Student: A tyrosine stands out on an exposed strand of this site. What is the target?

Tutor: A thioesterase from Sulfobacillus. The structures and outcomes we discuss come from a structural model, so they are plausible but unverified predictions.

Student: The target sequence is: MRDGLMPGTVARVETVVTPAMTATLGGQPIHPVLATARMIEWMEWAGRSLILPYLEETEDAVGYQVDIVHTRSTQVGDTLVAYAQFQKRDGNRIITKVWAENSHGMVGSGTFVQVVLTKERLALLLQSPPSPPR

The starting minibinder, our first lead, is: QLAQRVRIRLDPNLTITIDINGEKASFNLRSELASINTTRIEEAKEIFAIRIRSFLKRAGASDADELAELFLSRLAS

The two are predicted to dock like this:
Amino acid sequence: MRDGLMPGTVARVETVVTPAMTATLGGQPIHPVLATARMIEWMEWAGRSLILPYLEETEDAVGYQVDIVHTRSTQVGDTLVAYAQFQKRDGNRIITKVWAENSHGMVGSGTFVQVVLTKERLALLLQSPPSPPR
Amino acid sequence: QLAQRVRIRLDPNLTITIDINGEKASFNLRSELASINTTRIEEAKEIFAIRIRSFLKRAGASDADELAELFLSRLAS
Repeated sequence: MRDGLMPGTVARVETVVTPAMTATLGGQPIHPVLATARMIEWMEWAGRSLILPYLEETEDAVGYQVDIVHTRSTQVGDTLVAYAQFQKRDGNRIITKVWAENSHGMVGSGTFVQVVLTKERLALLLQSPPSPPR
Repeated sequence: QLAQRVRIRLDPNLTITIDINGEKASFNLRSELASINTTRIEEAKEIFAIRIRSFLKRAGASDADELAELFLSRLAS
């Protein structure tokens, strides 16, 4: 990974919560609020966006660990903004603080750790890359 | 509003460790495939997915199916 990613650097990604981002039971929507899994996906996307400019062409990153709390609901139609702040690099692990906000304030926070590997090693670990959140 | 804590880790030995609101489980993908006839790999993946979903529901996850899909998509897609 290239040098230049400074501790405290923040990436930000924004979306509007859709019905597809809500929890379901047996394929049926339960409540018109953001599912925790979708908040995590957007936090992970923020964390990925943070490091993308520093990856070599032979490199990519995969999520290793997430540890978060989802504390406030977000209604369908509201804004969701996810943040990732670079904390430190530990070998090939990228340690970030993550949080998310809606129009009413913070809705979740925690840590996200990525692992930077060569694309060849990632291909051996993965059959296909995950899709971006939608 | 309900607070939901989610912790998940994927180790290089293909072990998934999950903690939902203090309820913990660990699953090893290689061990799960060995416990099922490996000539049916797609069936083995489905059984692994069922076990993760079952744990998440017992742990009281508010979005168990969506969490299971998230965790499984990061492992074996």

How do they meet?

Tutor: The binder's first strand pairs with the target strand from Tyr64 to His70, while its third helix lies against the target helix from Thr36 to Glu44.

Student: On the binder, Val6 packs against target Ile40 and Ile68, Arg9 against Tyr64 and Gln65, Asp11 hydrogen-bonds to Tyr64, and Arg74 pairs with Glu44. Would V6Y, R9Y, D11L and R74W together be an upgrade?

Tutor: No, a large predicted downgrade, with no reliable bound arrangement. Added bulk may obstruct the interface, but no single substitution can be blamed.

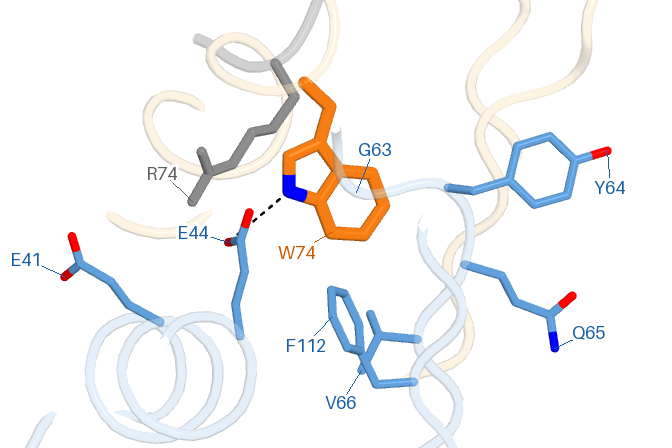
R74W near target Glu44 and Tyr64, with the old side chain gray, the new one orange and target residues blue. These views use one predicted model apiece and draw its polar contacts as dashes; some don't hold up in repeat predictions, and the text doesn't count them.

Student: Leu70, in the binder's third helix, rests on target Ala37 and Ile40. Is L70A worse than the current lead?

Tutor: Yes, it is predicted to be far worse, and the model cannot place it confidently. Alanine probably leaves that nonpolar patch uncovered.

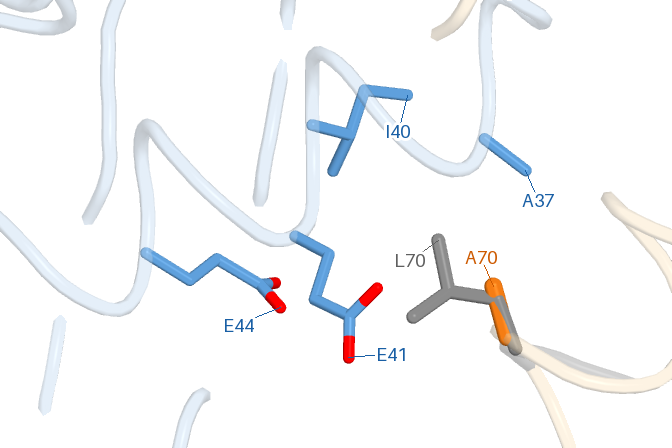
L70A beside target Ala37 and Ile40.

Student: Binder Ala3, in a loop, grazes target His70. How does A3N affect the favourability of binding?

Tutor: It is essentially unaffected in the model. Asparagine only brushes target Val69 and His70, so it seems to add little.

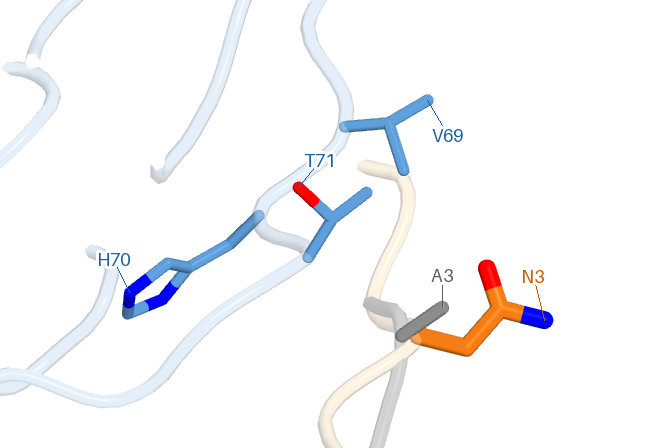
A3N near target Val69, His70 and Thr71.

Student: Binder Lys45 makes no lasting contact, Asp65 skims target Thr24 and Gly26, Arg74 pairs with Glu44, and Leu75 skims Leu126. With K45N, D65Y, R74M and L75W, would it hold more firmly?

Tutor: No, about as firmly as before, by prediction. Met74 trades the salt bridge for packing on target Gly63, and the others contribute little contact. That bridge appears replaceable, at least in this combination.

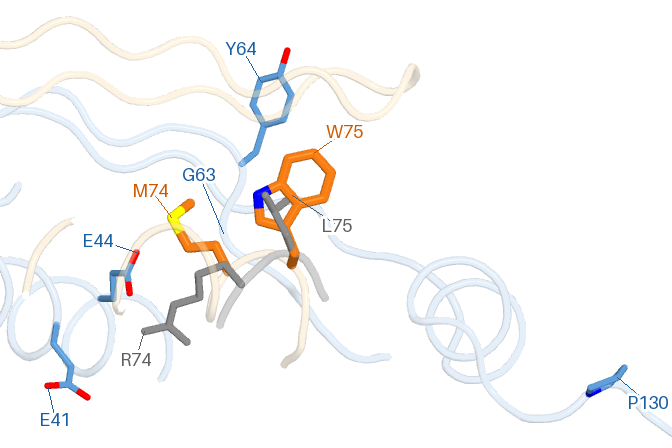
R74M and L75W near target Glu44, Gly63 and Pro130.

Student: Suppose we make V6T, at the strand valine touching target Ile40 and Ile68. An upgrade?

Tutor: No, a predicted downgrade. Threonine keeps the backbone pairing and the Ile40 contact but stops packing on Ile68, and binder Gln4 loses its hydrogen bond to target Thr36. A hydroxyl probably suits this greasy spot less than a methyl.

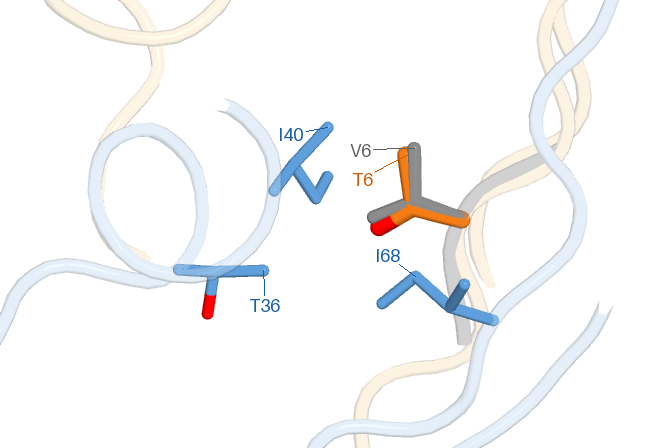
V6T beside target Ile40 and Ile68.

Student: Asp63, in a binder loop, packs on target Ala23, Ala35 and Thr36 and hydrogen-bonds to the backbone of Thr36 and Ala37. Is D63N worse?

Tutor: Yes, far worse in the prediction, with no dependable placement. Those target residues begin a helix, where free backbone NH groups favor a negative partner. Neutral asparagine presumably caps it less well.

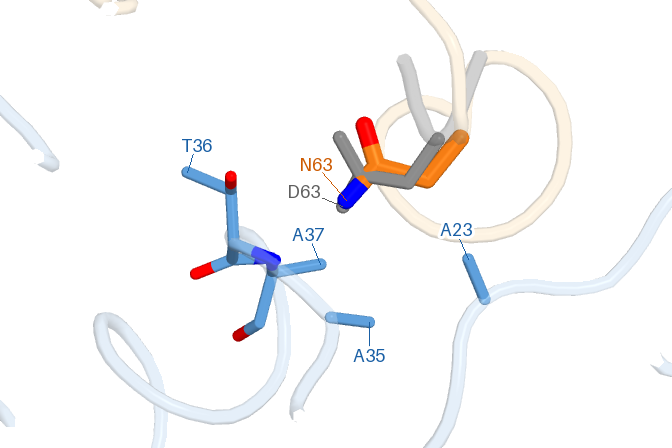
D63N near target Ala35, Thr36 and Ala37.

Student: Binder Arg5 forms a salt bridge with target Asp67 and touches Val69, while Val6 meets Ile40 and Ile68. What do R5V and V6Y do to favourability?

Tutor: It is computed to fall sharply, leaving the bound arrangement uncertain. Both mutants containing Tyr6 fare badly, suggesting crowding, but this one also removes a charge pair.

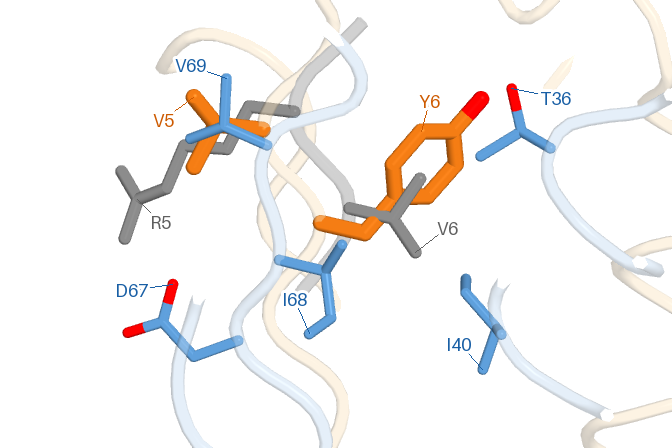
V6Y and R5V near target Ile40, Asp67 and Ile68.

Student: Binder Arg9 lies against target Tyr64 and Gln65. Would R9H grip more firmly?

Tutor: No, the expected grip is similar. Histidine gives up Gln65 but packs on and hydrogen-bonds to Tyr64, perhaps an even trade.

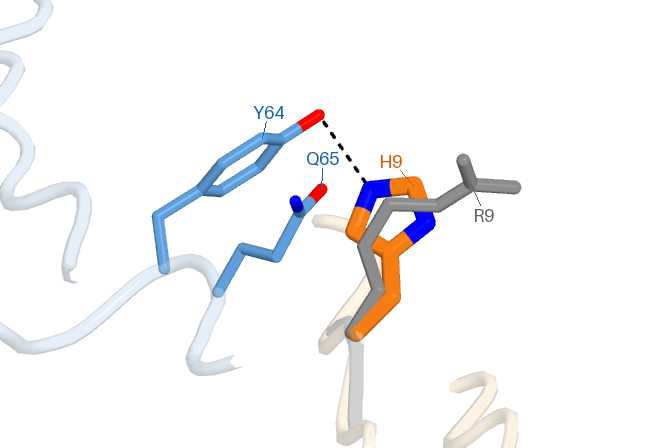
R9H beside target Tyr64 and Gln65.

Student: Would D63H, replacing the binder aspartate at the start of the target helix, be an upgrade?

Tutor: No, a large predicted downgrade, again without a trustworthy placement. Histidine, like asparagine, lacks the negative charge, which supports the capping explanation.

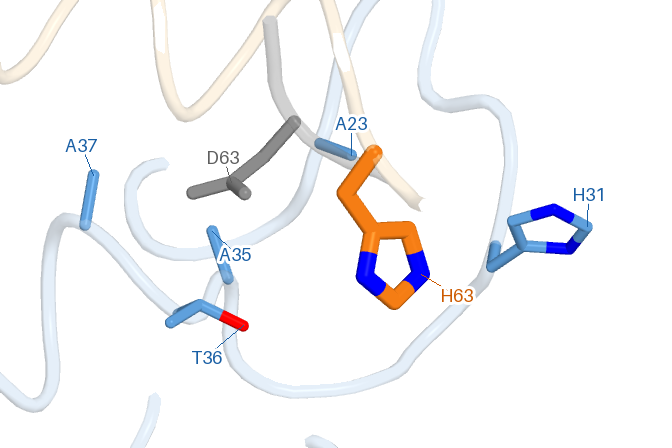
D63H near target His31, Thr36 and Ala37.

Student: Binder Ile8 both pairs its backbone with target Val66 and packs against it. Is I8A worse?

Tutor: No, it is predicted to be far better, and becomes the current lead. Alanine keeps the backbone pairing and loses the packing. The contacts don't explain the gain; perhaps a smaller side chain lets the surfaces settle together.

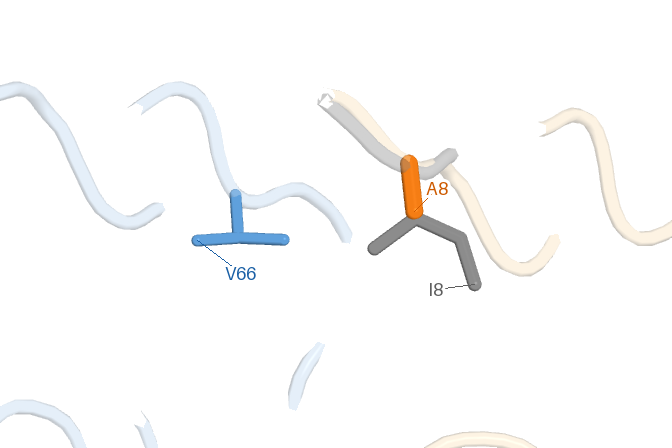
I8A beside target Val66.

Student: In this lead, Arg9 meets target Tyr64 and Gln65, Leu67 rests on Ala37, and Asp11 and Leu75 have only glancing contacts. How do R9Q, D11S, L67Y and L75M affect favourability?

Tutor: It drops steeply in the model, and the binder shifts. Gln9 still touches target Tyr64, but the other new residues find no steady partner. Binder Val6 loses Ile68 and Asp63 loses Thr36. Tyrosine may be too large at position 67, though it isn't tested alone.

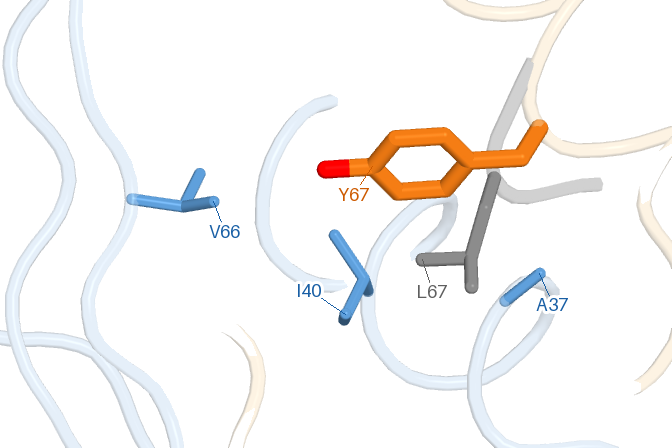
L67Y near target Ala37, Ile40 and Val66, with the old binder laid onto the new pose.

Student: Binder Leu2 touches target His70, and Arg5 meets Asp67 and Val69. Would L2F with R5N hold more firmly?

Tutor: No, less firmly, the model says. Phe2 also reaches target Ser73, but Asn5 keeps only Val69. Losing the salt bridge plausibly outweighs the added packing.

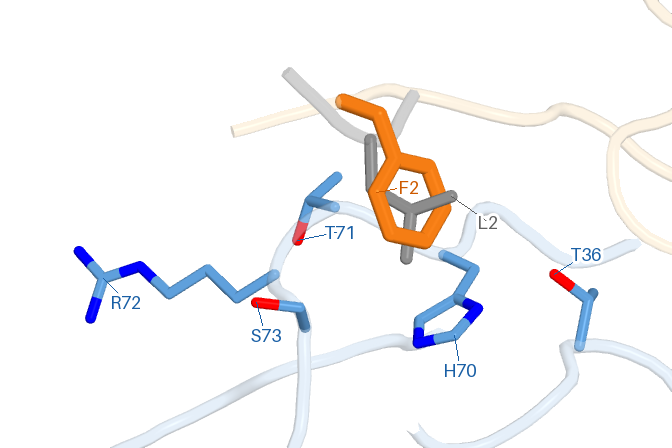
L2F near target His70 and Ser73.

Student: The binder's last residue, Ser77, has no regular partner. Is S77Q an upgrade?

Tutor: No, more of a wash in the prediction. Glutamine finds no partner either, though binder Leu75 now packs on target Leu126.

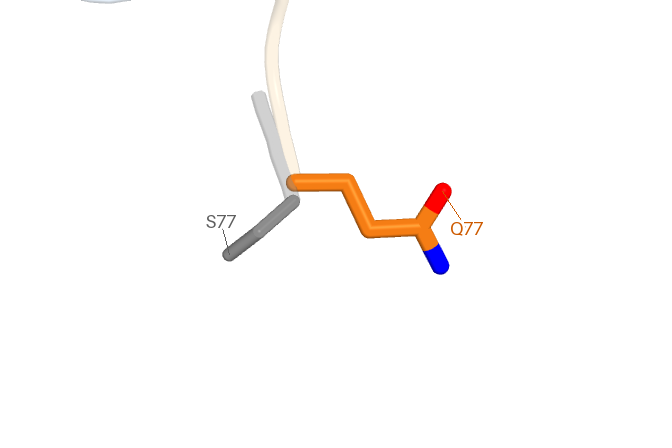
S77Q, with no target residue close enough to be drawn.

Student: Binder Ala68 has no steady target contact, while Leu70 now covers Ala37, Ile40 and Glu41. Is the mutant with A68T and L70Y worse?

Tutor: No, it is predicted to be better, and both substitutions carry forward. Tyr70 lets go of target Ala37, keeps Ile40 and Glu41, and hydrogen-bonds to Glu44. A ring with a polar tip suits a nonpolar patch edged by acids, though Thr68, still out of contact, could help indirectly.

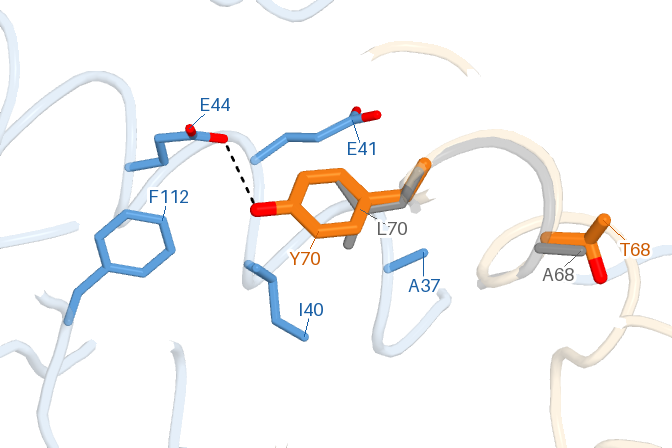
L70Y and A68T, with target Ile40, Glu41 and Glu44.

Student: Binder Ala3 grazes target His70, Leu10 pairs its backbone with Tyr64, and Asn13 and Ser77 have no lasting contacts. What do A3P, L10F, N13D and S77Q do to favourability?

Tutor: Predicted favourability goes up, and all of them enter the current lead. Pro3 packs on target Thr71, and binder Leu2 gains Thr71 and Ser73. Phe10 keeps the pairing, while Asp13 and Gln77 stay free. Proline may steady the binder's first residues, but its share is unknown.

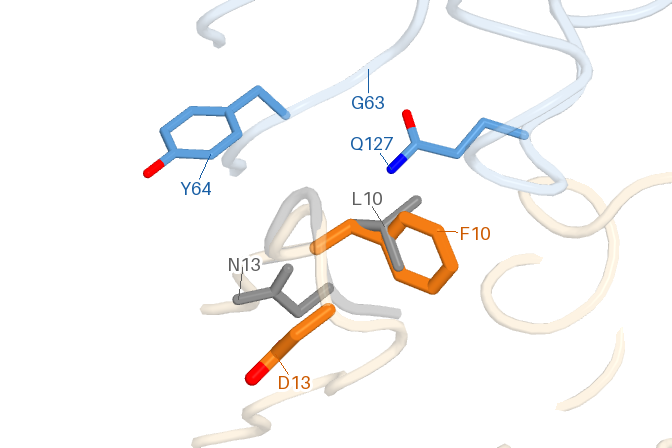
L10F and N13D, with target Gly63, Tyr64 and Gln127.

Student: Binder Leu2 now spans target His70 to Ser73, Tyr70 meets Ile40, Glu41 and Glu44, and Glu42 and Leu72 make no steady contact. Would L2M, E42P, Y70L and L72I hold more firmly?

Tutor: No, about as firmly, by prediction, so the lead stays. Met2 keeps only target His70 and Thr71, and Leu70 regains Ala37 while losing the Glu44 bond. Pro42 and Ile72 remain out of contact. That hydrogen bond therefore looks optional.

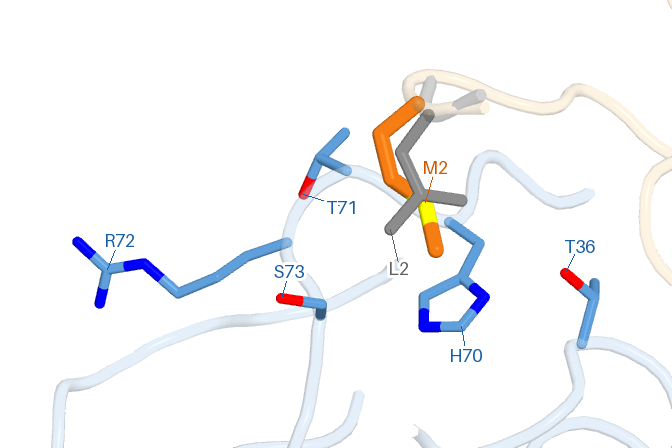
L2M near target His70, Thr71, Arg72 and Ser73.

Student: Binder Lys57 has no target partner, and Ser62 brushes Ala23 and Thr36. Would K57I with S62Q be an upgrade?

Tutor: No, the model calls it a wash. Ile57 stays free, and Gln62 hydrogen-bonds to target Thr36, perhaps only replacing a bond to water.

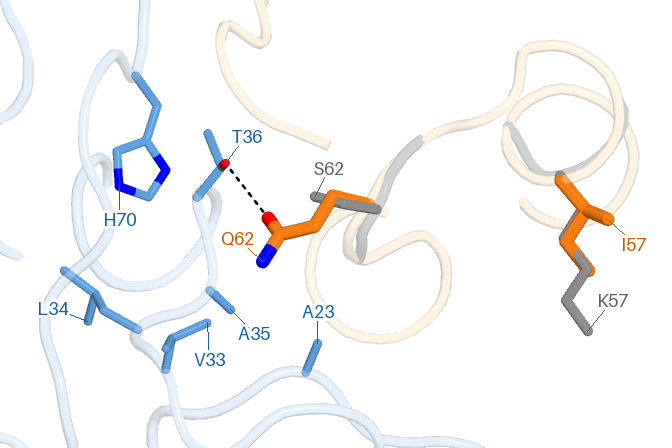
S62Q and K57I, with target Ala23, Ala35 and Thr36.

Student: Which design comes out best?

Tutor: The one carrying A3P, I8A, L10F, N13D, A68T, L70Y and S77Q. It is predicted to bind far better than the start, with a confidently modelled interface.

Its sequence is: QLPQRVRARFDPDLTITIDINGEKASFNLRSELASINTTRIEEAKEIFAIRIRSFLKRAGASDADELTEYFLSRLAQ

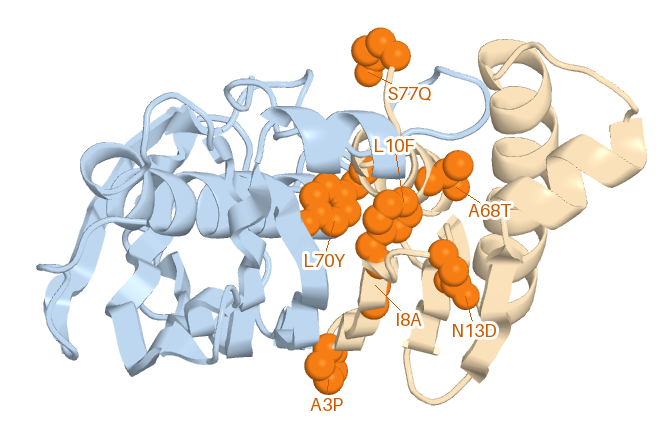
The final complex, with the target pale blue, the binder pale orange and side chains that differ from the start as orange spheres.

Student: So what does this target want from a binder?

Tutor: The predictions favor a strand paired through binder positions 4, 6, 8 and 10 with target His70, Ile68, Val66 and Tyr64. Along it, they favor valine at 6, a small alanine at 8, and probably arginine at 5 facing Asp67. Beyond the strand, they favor aspartate at 63 against the start of the target helix, leucine or tyrosine at 70 over Ile40, and tentatively leucine at 67 on Ala37. Binder Glu66 and Glu69 keep their bonds to target Thr24 and Arg38, but are untested.

The predictions argue against losing the carboxylate at 63, shrinking 70 to alanine or making 6 polar, and less certainly against large rings at 6 and 67.